Side-chain requirements of a minibinder for a Hymenobacter acyl-CoA thioesterase

The site on this Hymenobacter acyl-CoA thioesterase posed a mixed chemical problem. A strand edge offered backbone hydrogen bonds, while the neighbouring helix and loops presented alanines and aromatic rings interspersed with charged side chains. A binder had to satisfy the polar groups while covering an uneven nonpolar surface. All structures and outcomes described here were computed, and none was measured.

Target sequence: MSESASASFRFARLLTVVEADIDELNHVNNVQYVRFVQDTAAAHWQAAFPAGEREQYIWVVLEHRVRYHKPAFLGEELRCTTWIGEVRGAQSQRFVRIERAADGVLLCEAETQWVLLDPSTQRPKRVTPEVEQRLRVAKW

Starting binder sequence: MERRILRYGDFEFTAYRDERGRLRVVVEVDPSMKVYFLVDGDLLSYRFTTPDGIVIEVEIPRSFSSEEELLEYLYGIARHLRKVYFEQ

Structure prediction before any mutation:
């Protein structure tokens, strides 16, 4: 039953839209949302594991599935919330929602399939229950 | 002044009630990082800024049956964040 509560831990990164994020149509470039998605995952990973422990792991992206809803504009604060979905073998499903912080409007959502590799062999490495648990709860 | 100083391990937590009566706790894990906790019913949340300037907010569905249980839990978070961002 505890696994059904896995969506209860929420990790968010805040950012402010800067000039470099803006395209010629005066809103956030769609490619920049992918950057925000990856940076949010990285921030979560870095918050969960000390640098020395992280050296045992390399995460690579197998797939991003990104859906764009509403535009974001220069100077707006965005809340990028992430959580872990299914974990199977060496793969971890990750979700990211990007919302305008001021009003909660959904701007972009993403589902990313991550594959864990062993840096010494470069082969897939099983996501252990310990790794999974750290990513699902602030039990550190 | 309605602030309480609570010591647990090598950390000093400052606890107070905000205007809505919610319990807030602040701890300095490093001279460059304070962690701001909010306990609101069955939700614990906290906010901090990483050394490279990234603002992080975390929400945990969790309630506490005593001040000691709460303080032990917050200590675990504070110790972890110090380890992750400031220890080699």
């Amino acid at each position: 039953m505890s696994e059904s509560a896995s969506a209860s831990f929420r990790f968010a990164r805040l950012l402010t839209v800067v000039e470099a994020d803006i395209d010629e149509l005066n809103h956030v470039n769609n490619v920049q949302y992918v950057r925000f998605v990856q940076d949010t995952a990285a921030a979560h990973w870095q918050a969960a594991f000390p640098a020395g422990e992280r050296e045992q792991y390399i995460w690579v992206v197998l797939e991003h599935r990104v859906r764009y809803h509403k535009p974001a504009f220069l100077g707006e604060e965005l809340r990028c919330t992430t959580w872990i979905g299914e974990v199977r073998g060496a793969q971890s499903q990750r979700f990211v929602r990007i919302e305008r912080a001021a009003d909660g409007v959904l701007l972009c959502e993403a589902e990313t399939q991550w594959v864990l590799l062993d840096p010494s062999t470069q082969r897939p490495k099983r996501v252990t229950p310990e790794v999974e648990q750290r990513l699902r709860v602030a039990k550190w | 002044m309605e602030r309480r100083i609570l010591r647990y391990g090598d950390f000093e937590f400052t606890a107070y009630r905000d205007e809505r009566g919610r319990l807030r706790v602040v701890v300095e894990v490093d001279p460059s990082m304070k962690v701001y906790f909010l306990v609101d019913g069955d939700l614990l949340s906290y906010r901090f800024t990483t050394p490279d300037g990234i603002v992080i907010e975390v929400e945990i569905p969790r309630s506490f049956s005593s001040e000691e249980e709460l303080l032990e839990y917050l200590y675990g978070i504070a110790r972890h964040l110090r380890k992750v961002y400031f220890e080699q």

In the 88-residue starting binder, strand residues V55, E57 and E59 paired through their backbones with target L14, A12 and R10, and E57 formed a salt bridge with target R79. A binder helix lay against target A47, P50 and W140. All mutations were in the binder, and each variant was compared with the parent sequence, the best design up to that point.

The first variant combined H80W and V84W in the helix. H80 had hydrogen-bonded to the backbone of target A47 and contacted W140, while V84 lay against target P50. Predicted binding was much weaker, and no reliable complex emerged. Two bulky indoles may have prevented the helix from seating, although their effects could not be separated.

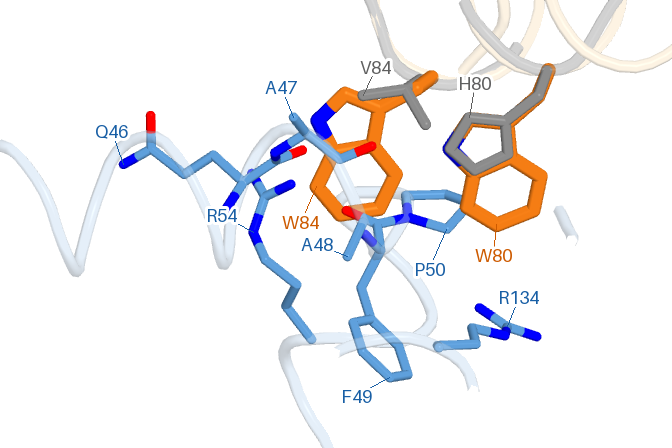
H80W and V84W laid onto the earlier pose near target A47, A48 and P50, with old side chains gray, new ones orange and target residues blue. Only one of the repeated predictions is pictured each time, with dashes for its possible hydrogen bonds; the description keeps to bonds found in a majority of the models.

V55I and P61W altered the strand, where V55 had rested on target L14 and P61 on target S8. The modelled interaction got stronger, and both mutations entered the parent sequence. I55 kept the contacts of valine, whereas W61 formed a backbone hydrogen bond with target S8 and covered S8, F9 and R10. Proline lacks an amide hydrogen, so its replacement plausibly extended the strand pairing, though V55I may also have contributed.

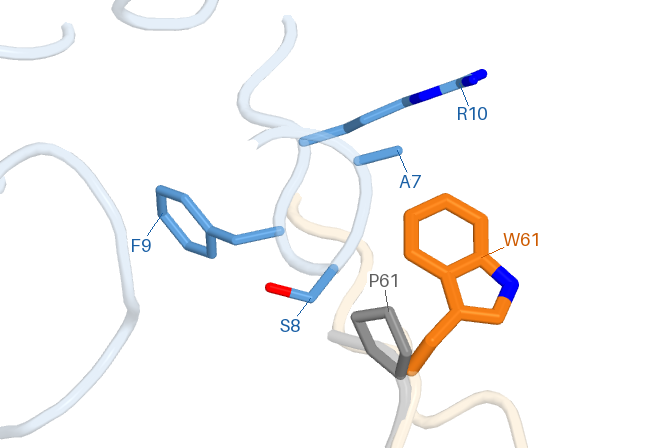
P61W beside target A7, S8, F9 and R10.

E59W was paired with Y73N. E59 had been bonded to target R10 through the backbone, and Y73 had no persistent target contact. This variant was predicted to bind worse and was dropped. W59 kept the backbone bond and added packing against R10, while N73 remained unengaged. Losing a negative charge near the arginine, or an aromatic ring from the helix, may have outweighed the added contact.

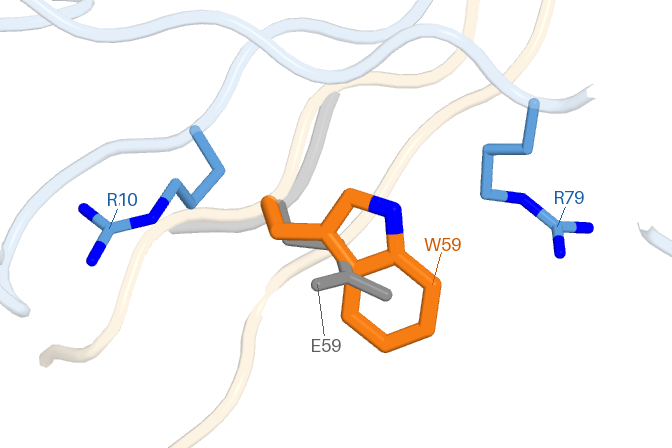
E59W near target R10 and R79.

Y73N was then combined with H80N. Y73 lay clear of the target, whereas H80 bonded to the target A47 backbone and touched A48 and W140. The pair was predicted to be strongly deleterious. N80 retained only the W140 contact, and binder W61 lost its packing on target R10. Asparagine apparently could not reproduce the reach of the imidazole, although Y73N may have shared the cost.

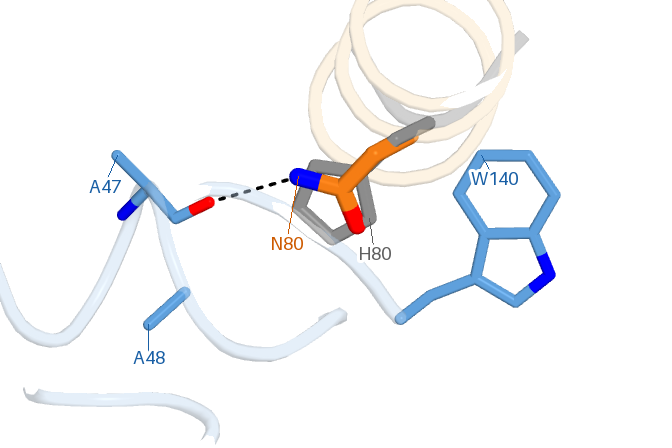
H80N with target A47, A48 and W140.

Y85F removed the hydroxyl from a tyrosine that rested on target A47. Predicted binding was weaker, so tyrosine stayed. F85 still lay against A47, and the contacts did not explain the difference.

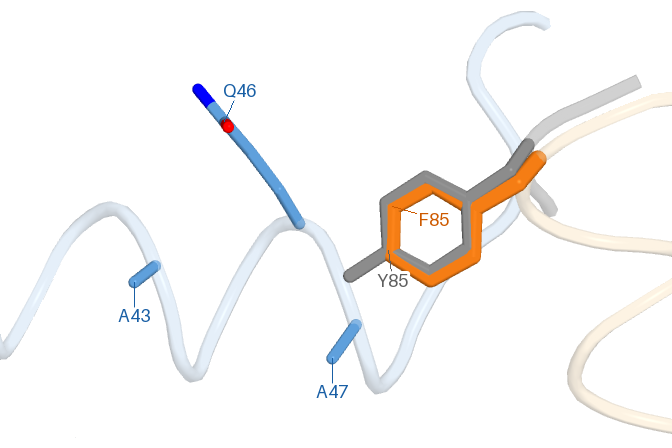
Y85F beside target A43, Q46 and A47.

I77A shortened a helix residue that had no lasting contact with the target. The mutation was predicted to be about neutral and was not adopted. A77 likewise made no contact, and binder E57 lost its packing on target L14. The isoleucine had probably contributed little to the interface.

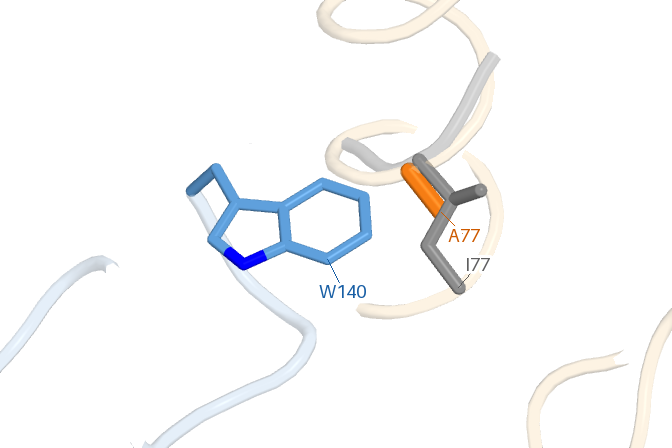
I77A near target W140.

Y85Q replaced the ring lying on target A47 with a flexible amide. The modelled interaction got weaker, and the parent sequence was retained. Q85 contacted target A51 and hydrogen-bonded through backbone to target R54. Binder H80 gained contact with target P50, and binder F86 with target Q46 and A47, but binder I56 and E57 lost their packing on target R13 and L14. This pattern suggested a shift of the helix at the expense of the strand.

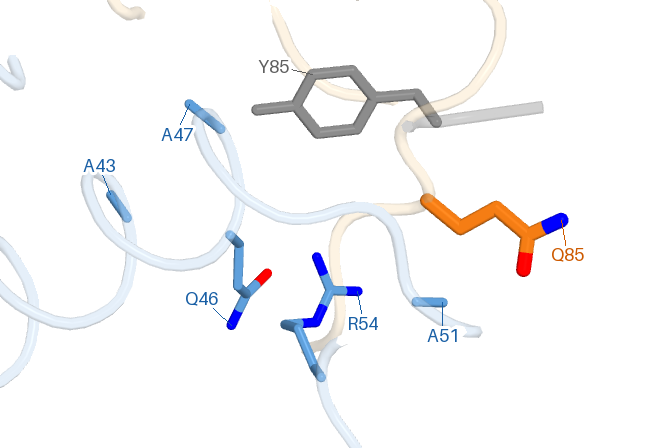
Y85Q among target A43, Q46, A47, A51 and R54.

H80S exchanged the histidine that engaged target A47, A48 and W140 for a small hydroxyl side chain. The variant was predicted to bind far worse, and it adopted no dependable pose. This single mutation isolated the importance of H80: serine was probably too short either to reach the target backbone or to cover the adjacent surface.

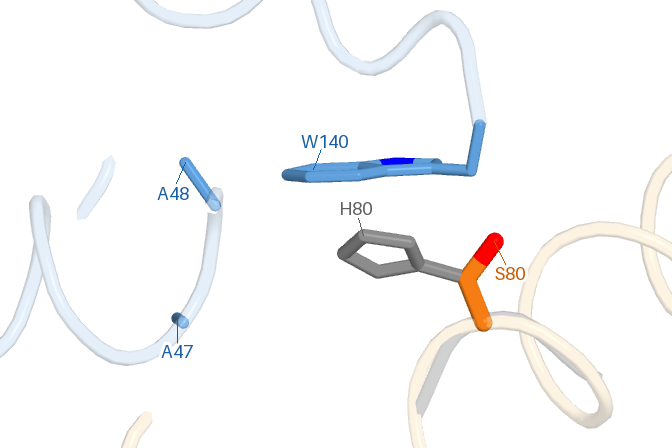
H80S laid onto the earlier pose beside target A47, A48 and W140.

I55Q and I77L were introduced together. I55 had paired with and rested on target L14, while I77 made no stable contact. Predicted binding was stronger, and both mutations were carried forward. Q55 preserved the L14 contacts, and L77 reached target W140. Binder Y73 gained hydrogen bonds to target W140 and the V137 backbone, and binder I60 moved from target A138 to V137. Binder E57 and V58 lost packing on target L14 and F9, respectively. Leucine, branching farther from the backbone than isoleucine, may have fitted the indole better, but neither mutation was tested alone.

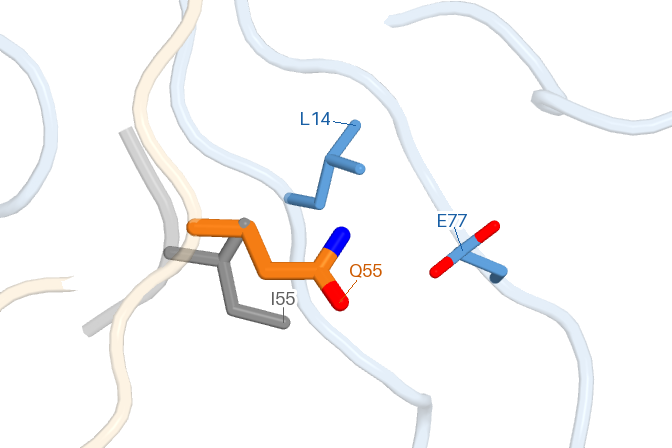
I55Q with target L14 and E77.

Y85D put a carboxylate in place of the ring covering target A47. The modelled interaction got far weaker, and no credible binding mode remained. A short, charged side chain would be expected to cover the alanine methyl group poorly and to be costly to desolvate.

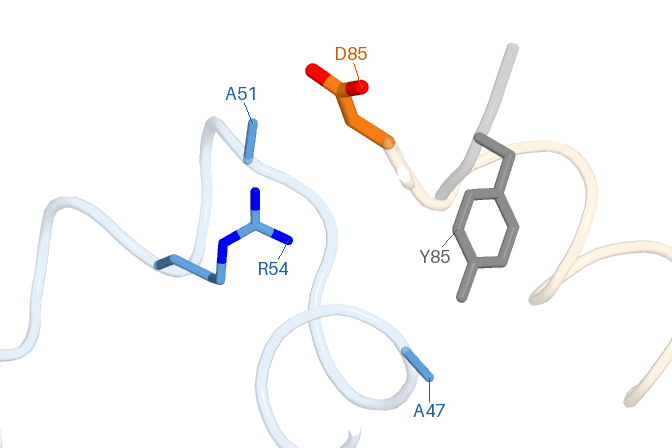
Y85D laid onto the earlier pose near target A47, A51 and R54.

E59K and Y85R introduced positive charge where E59 had paired with target R10 and Y85 had contacted target A47. Together they were predicted to be severely deleterious, and the binder could not be placed with confidence. Repulsion between K59 and the target arginine, loss of the tyrosine ring, or both could have been responsible.

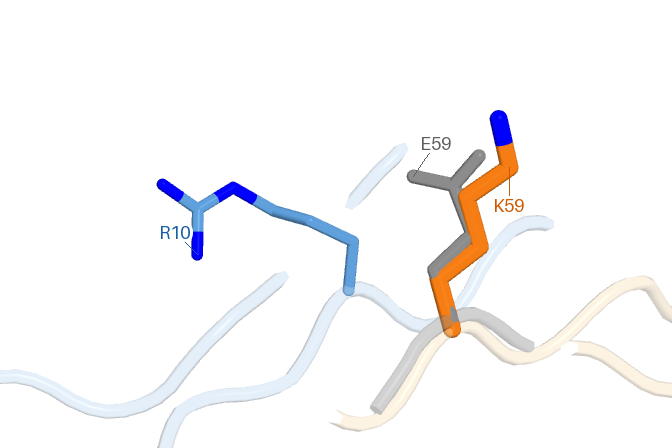
E59K laid onto the earlier pose next to target R10.

I56F enlarged a strand residue that lay against target F11 and R13. Predicted binding was much weaker, with no well-defined complex. The space beside the paired strands was probably too confined for a rigid phenyl ring.

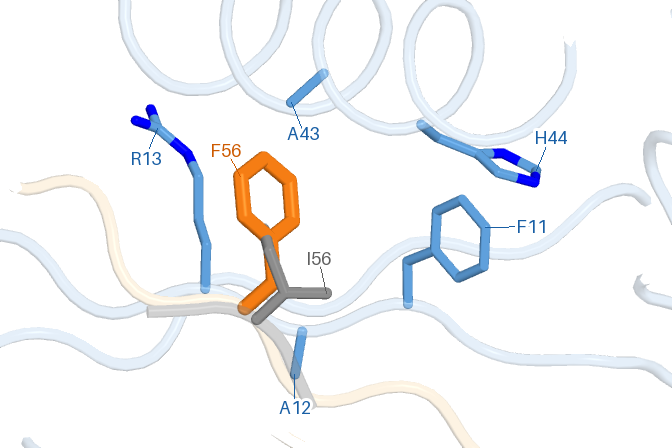
I56F with target F11, A12, R13, A43 and H44.

I56L was combined with G76Q. I56 had contacted target F11 and R13, and G76 had only grazed target W140. The variant was predicted to bind worse and was set aside. L56 kept both contacts, while Q76 found no steady partner. Binder V58 and I60 gained contact with target F9, and binder Y73 bonded to the target A138 backbone. However, binder I60 left target V137, and binder W61 left target F9 and R10. Either the loss of strand-favoring beta branching or the added bulk at position 76 could have disturbed the fit.

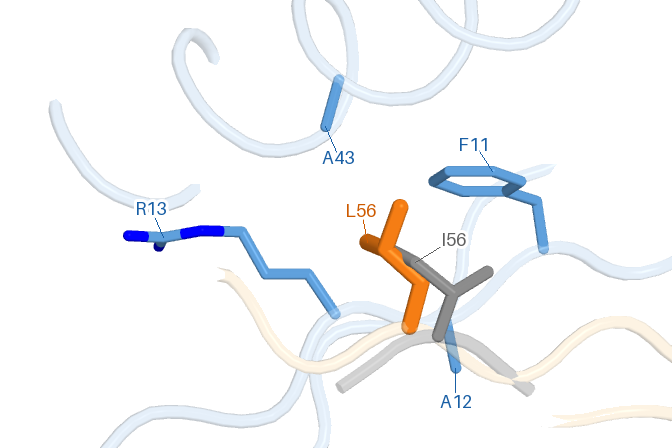
I56L with target F11, A12, R13 and A43.

E59L and I60V changed adjacent strand residues, which had respectively paired with target R10 and rested on target V137. The modelled interaction got much weaker. L59 kept the backbone bond, but V60 only brushed target S8, F9 and A138. Binder Y73 lost its contacts with target V137 and W140, although binder V58 regained target F9. The shorter valine may have left the target loop unsupported, and the loss of charge near R10 may have added to the penalty.

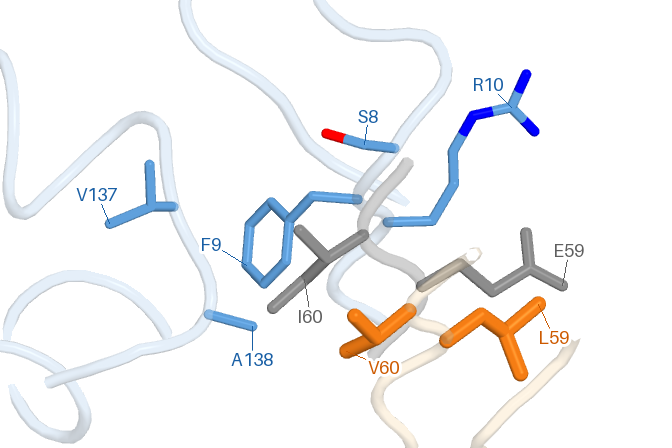
E59L and I60V with target S8, F9, R10, V137 and A138.

Y46F removed a hydroxyl on another binder strand, where Y46 had made only marginal contact with target V137 and W140. This mutation was predicted to be beneficial and joined the parent sequence. F46 packed against W140, while binder Y73 gave up both its hydrogen bond and its packing with that residue. A wholly nonpolar ring probably settled against the indole more readily, with no hydroxyl to desolvate.

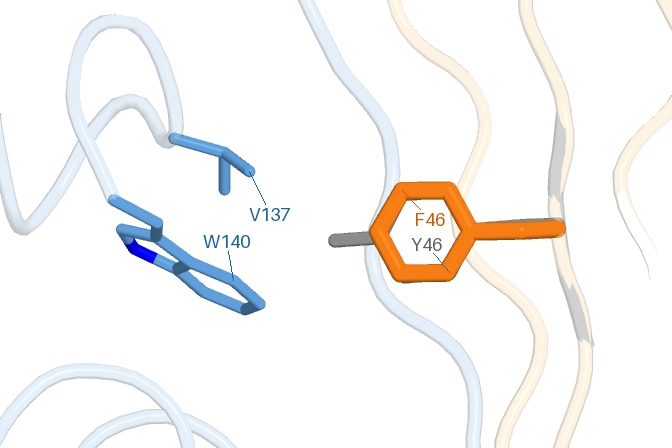
Y46F beside target V137 and W140.

Y73M replaced the tyrosine that hydrogen-bonded to the target V137 backbone. Predicted binding was essentially unchanged, and the parent sequence was kept. M73 made no persistent target contact, which suggested that the hydrogen bond was dispensable in this background.

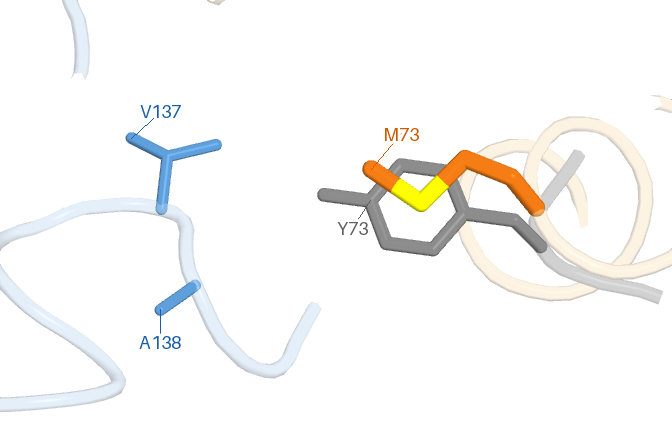
Y73M near target V137 and A138.

Y85Q was revisited in the updated parent sequence, where Y85 still rested on target A47. This time the variant was predicted to bind far worse. Q85 again contacted target A51 and made a backbone hydrogen bond with target R54. Binder I54, H80 and F86 gained contacts with target R13, P50 and Q46, respectively. These additions apparently did not compensate for removing the tyrosine from A47, and they did not explain why the penalty was larger than before.

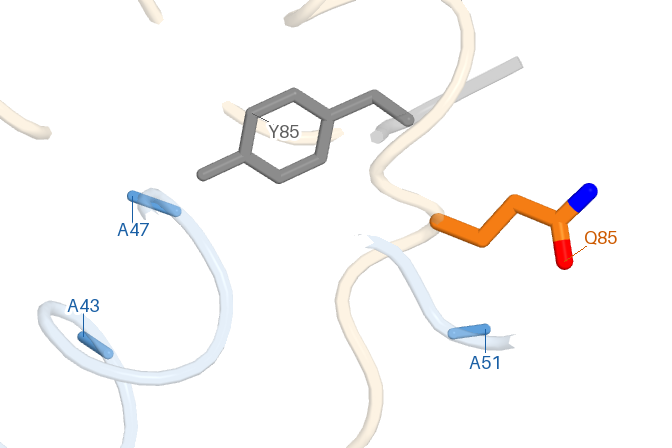
Y85Q with target A43, A47 and A51.

The best design overall carried Y46F, V55Q, P61W and I77L. It was predicted to bind far better than the starting binder, and its interface was modelled with confidence.

Final binder sequence: MERRILRYGDFEFTAYRDERGRLRVVVEVDPSMKVYFLVDGDLLSFRFTTPDGIQIEVEIWRSFSSEEELLEYLYGLARHLRKVYFEQ

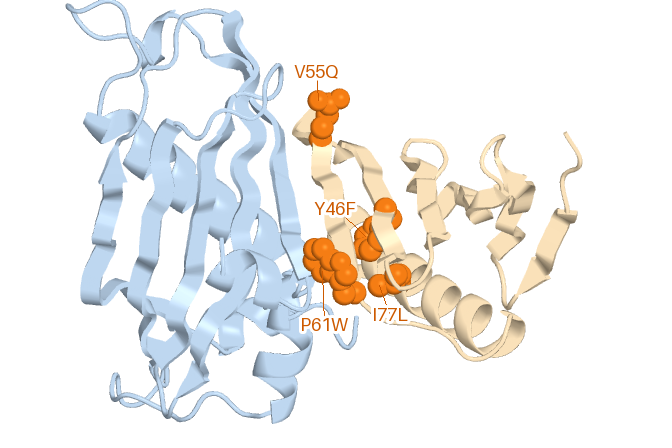
The whole final complex, with the target pale blue, the binder pale orange and the side chains that differ from the start as orange spheres.

The predictions favored a binder strand paired along the target edge, with positions 55, 57, 59 and 61 bonding to the backbones of target L14, A12, R10 and S8. Position 55 accepted nonpolar or polar side chains, and the best design had tryptophan rather than proline at 61. It kept E57 in a salt bridge with target R79 and E59 opposite target R10. Every variant lacking E59 had weaker predicted binding, though each carried a second mutation. Compact aliphatic residues, I56, V58 and I60, suited target F11, R13 and V137.

Around target W140, the predictions favored nonpolar packing from binder F46, L77 and L81, whereas position 73 tolerated methionine. On the target helix, they favored binder H80, which hydrogen-bonded to the A47 and A48 backbones, and Y85, which covered A47. Binder V84 and K83 flanked target P50, with K83 also forming a salt bridge to target E53. The models argued against phenylalanine at 56, against shrinking H80 or placing tryptophans at both 80 and 84, and against every tested replacement for Y85, particularly the polar and charged ones.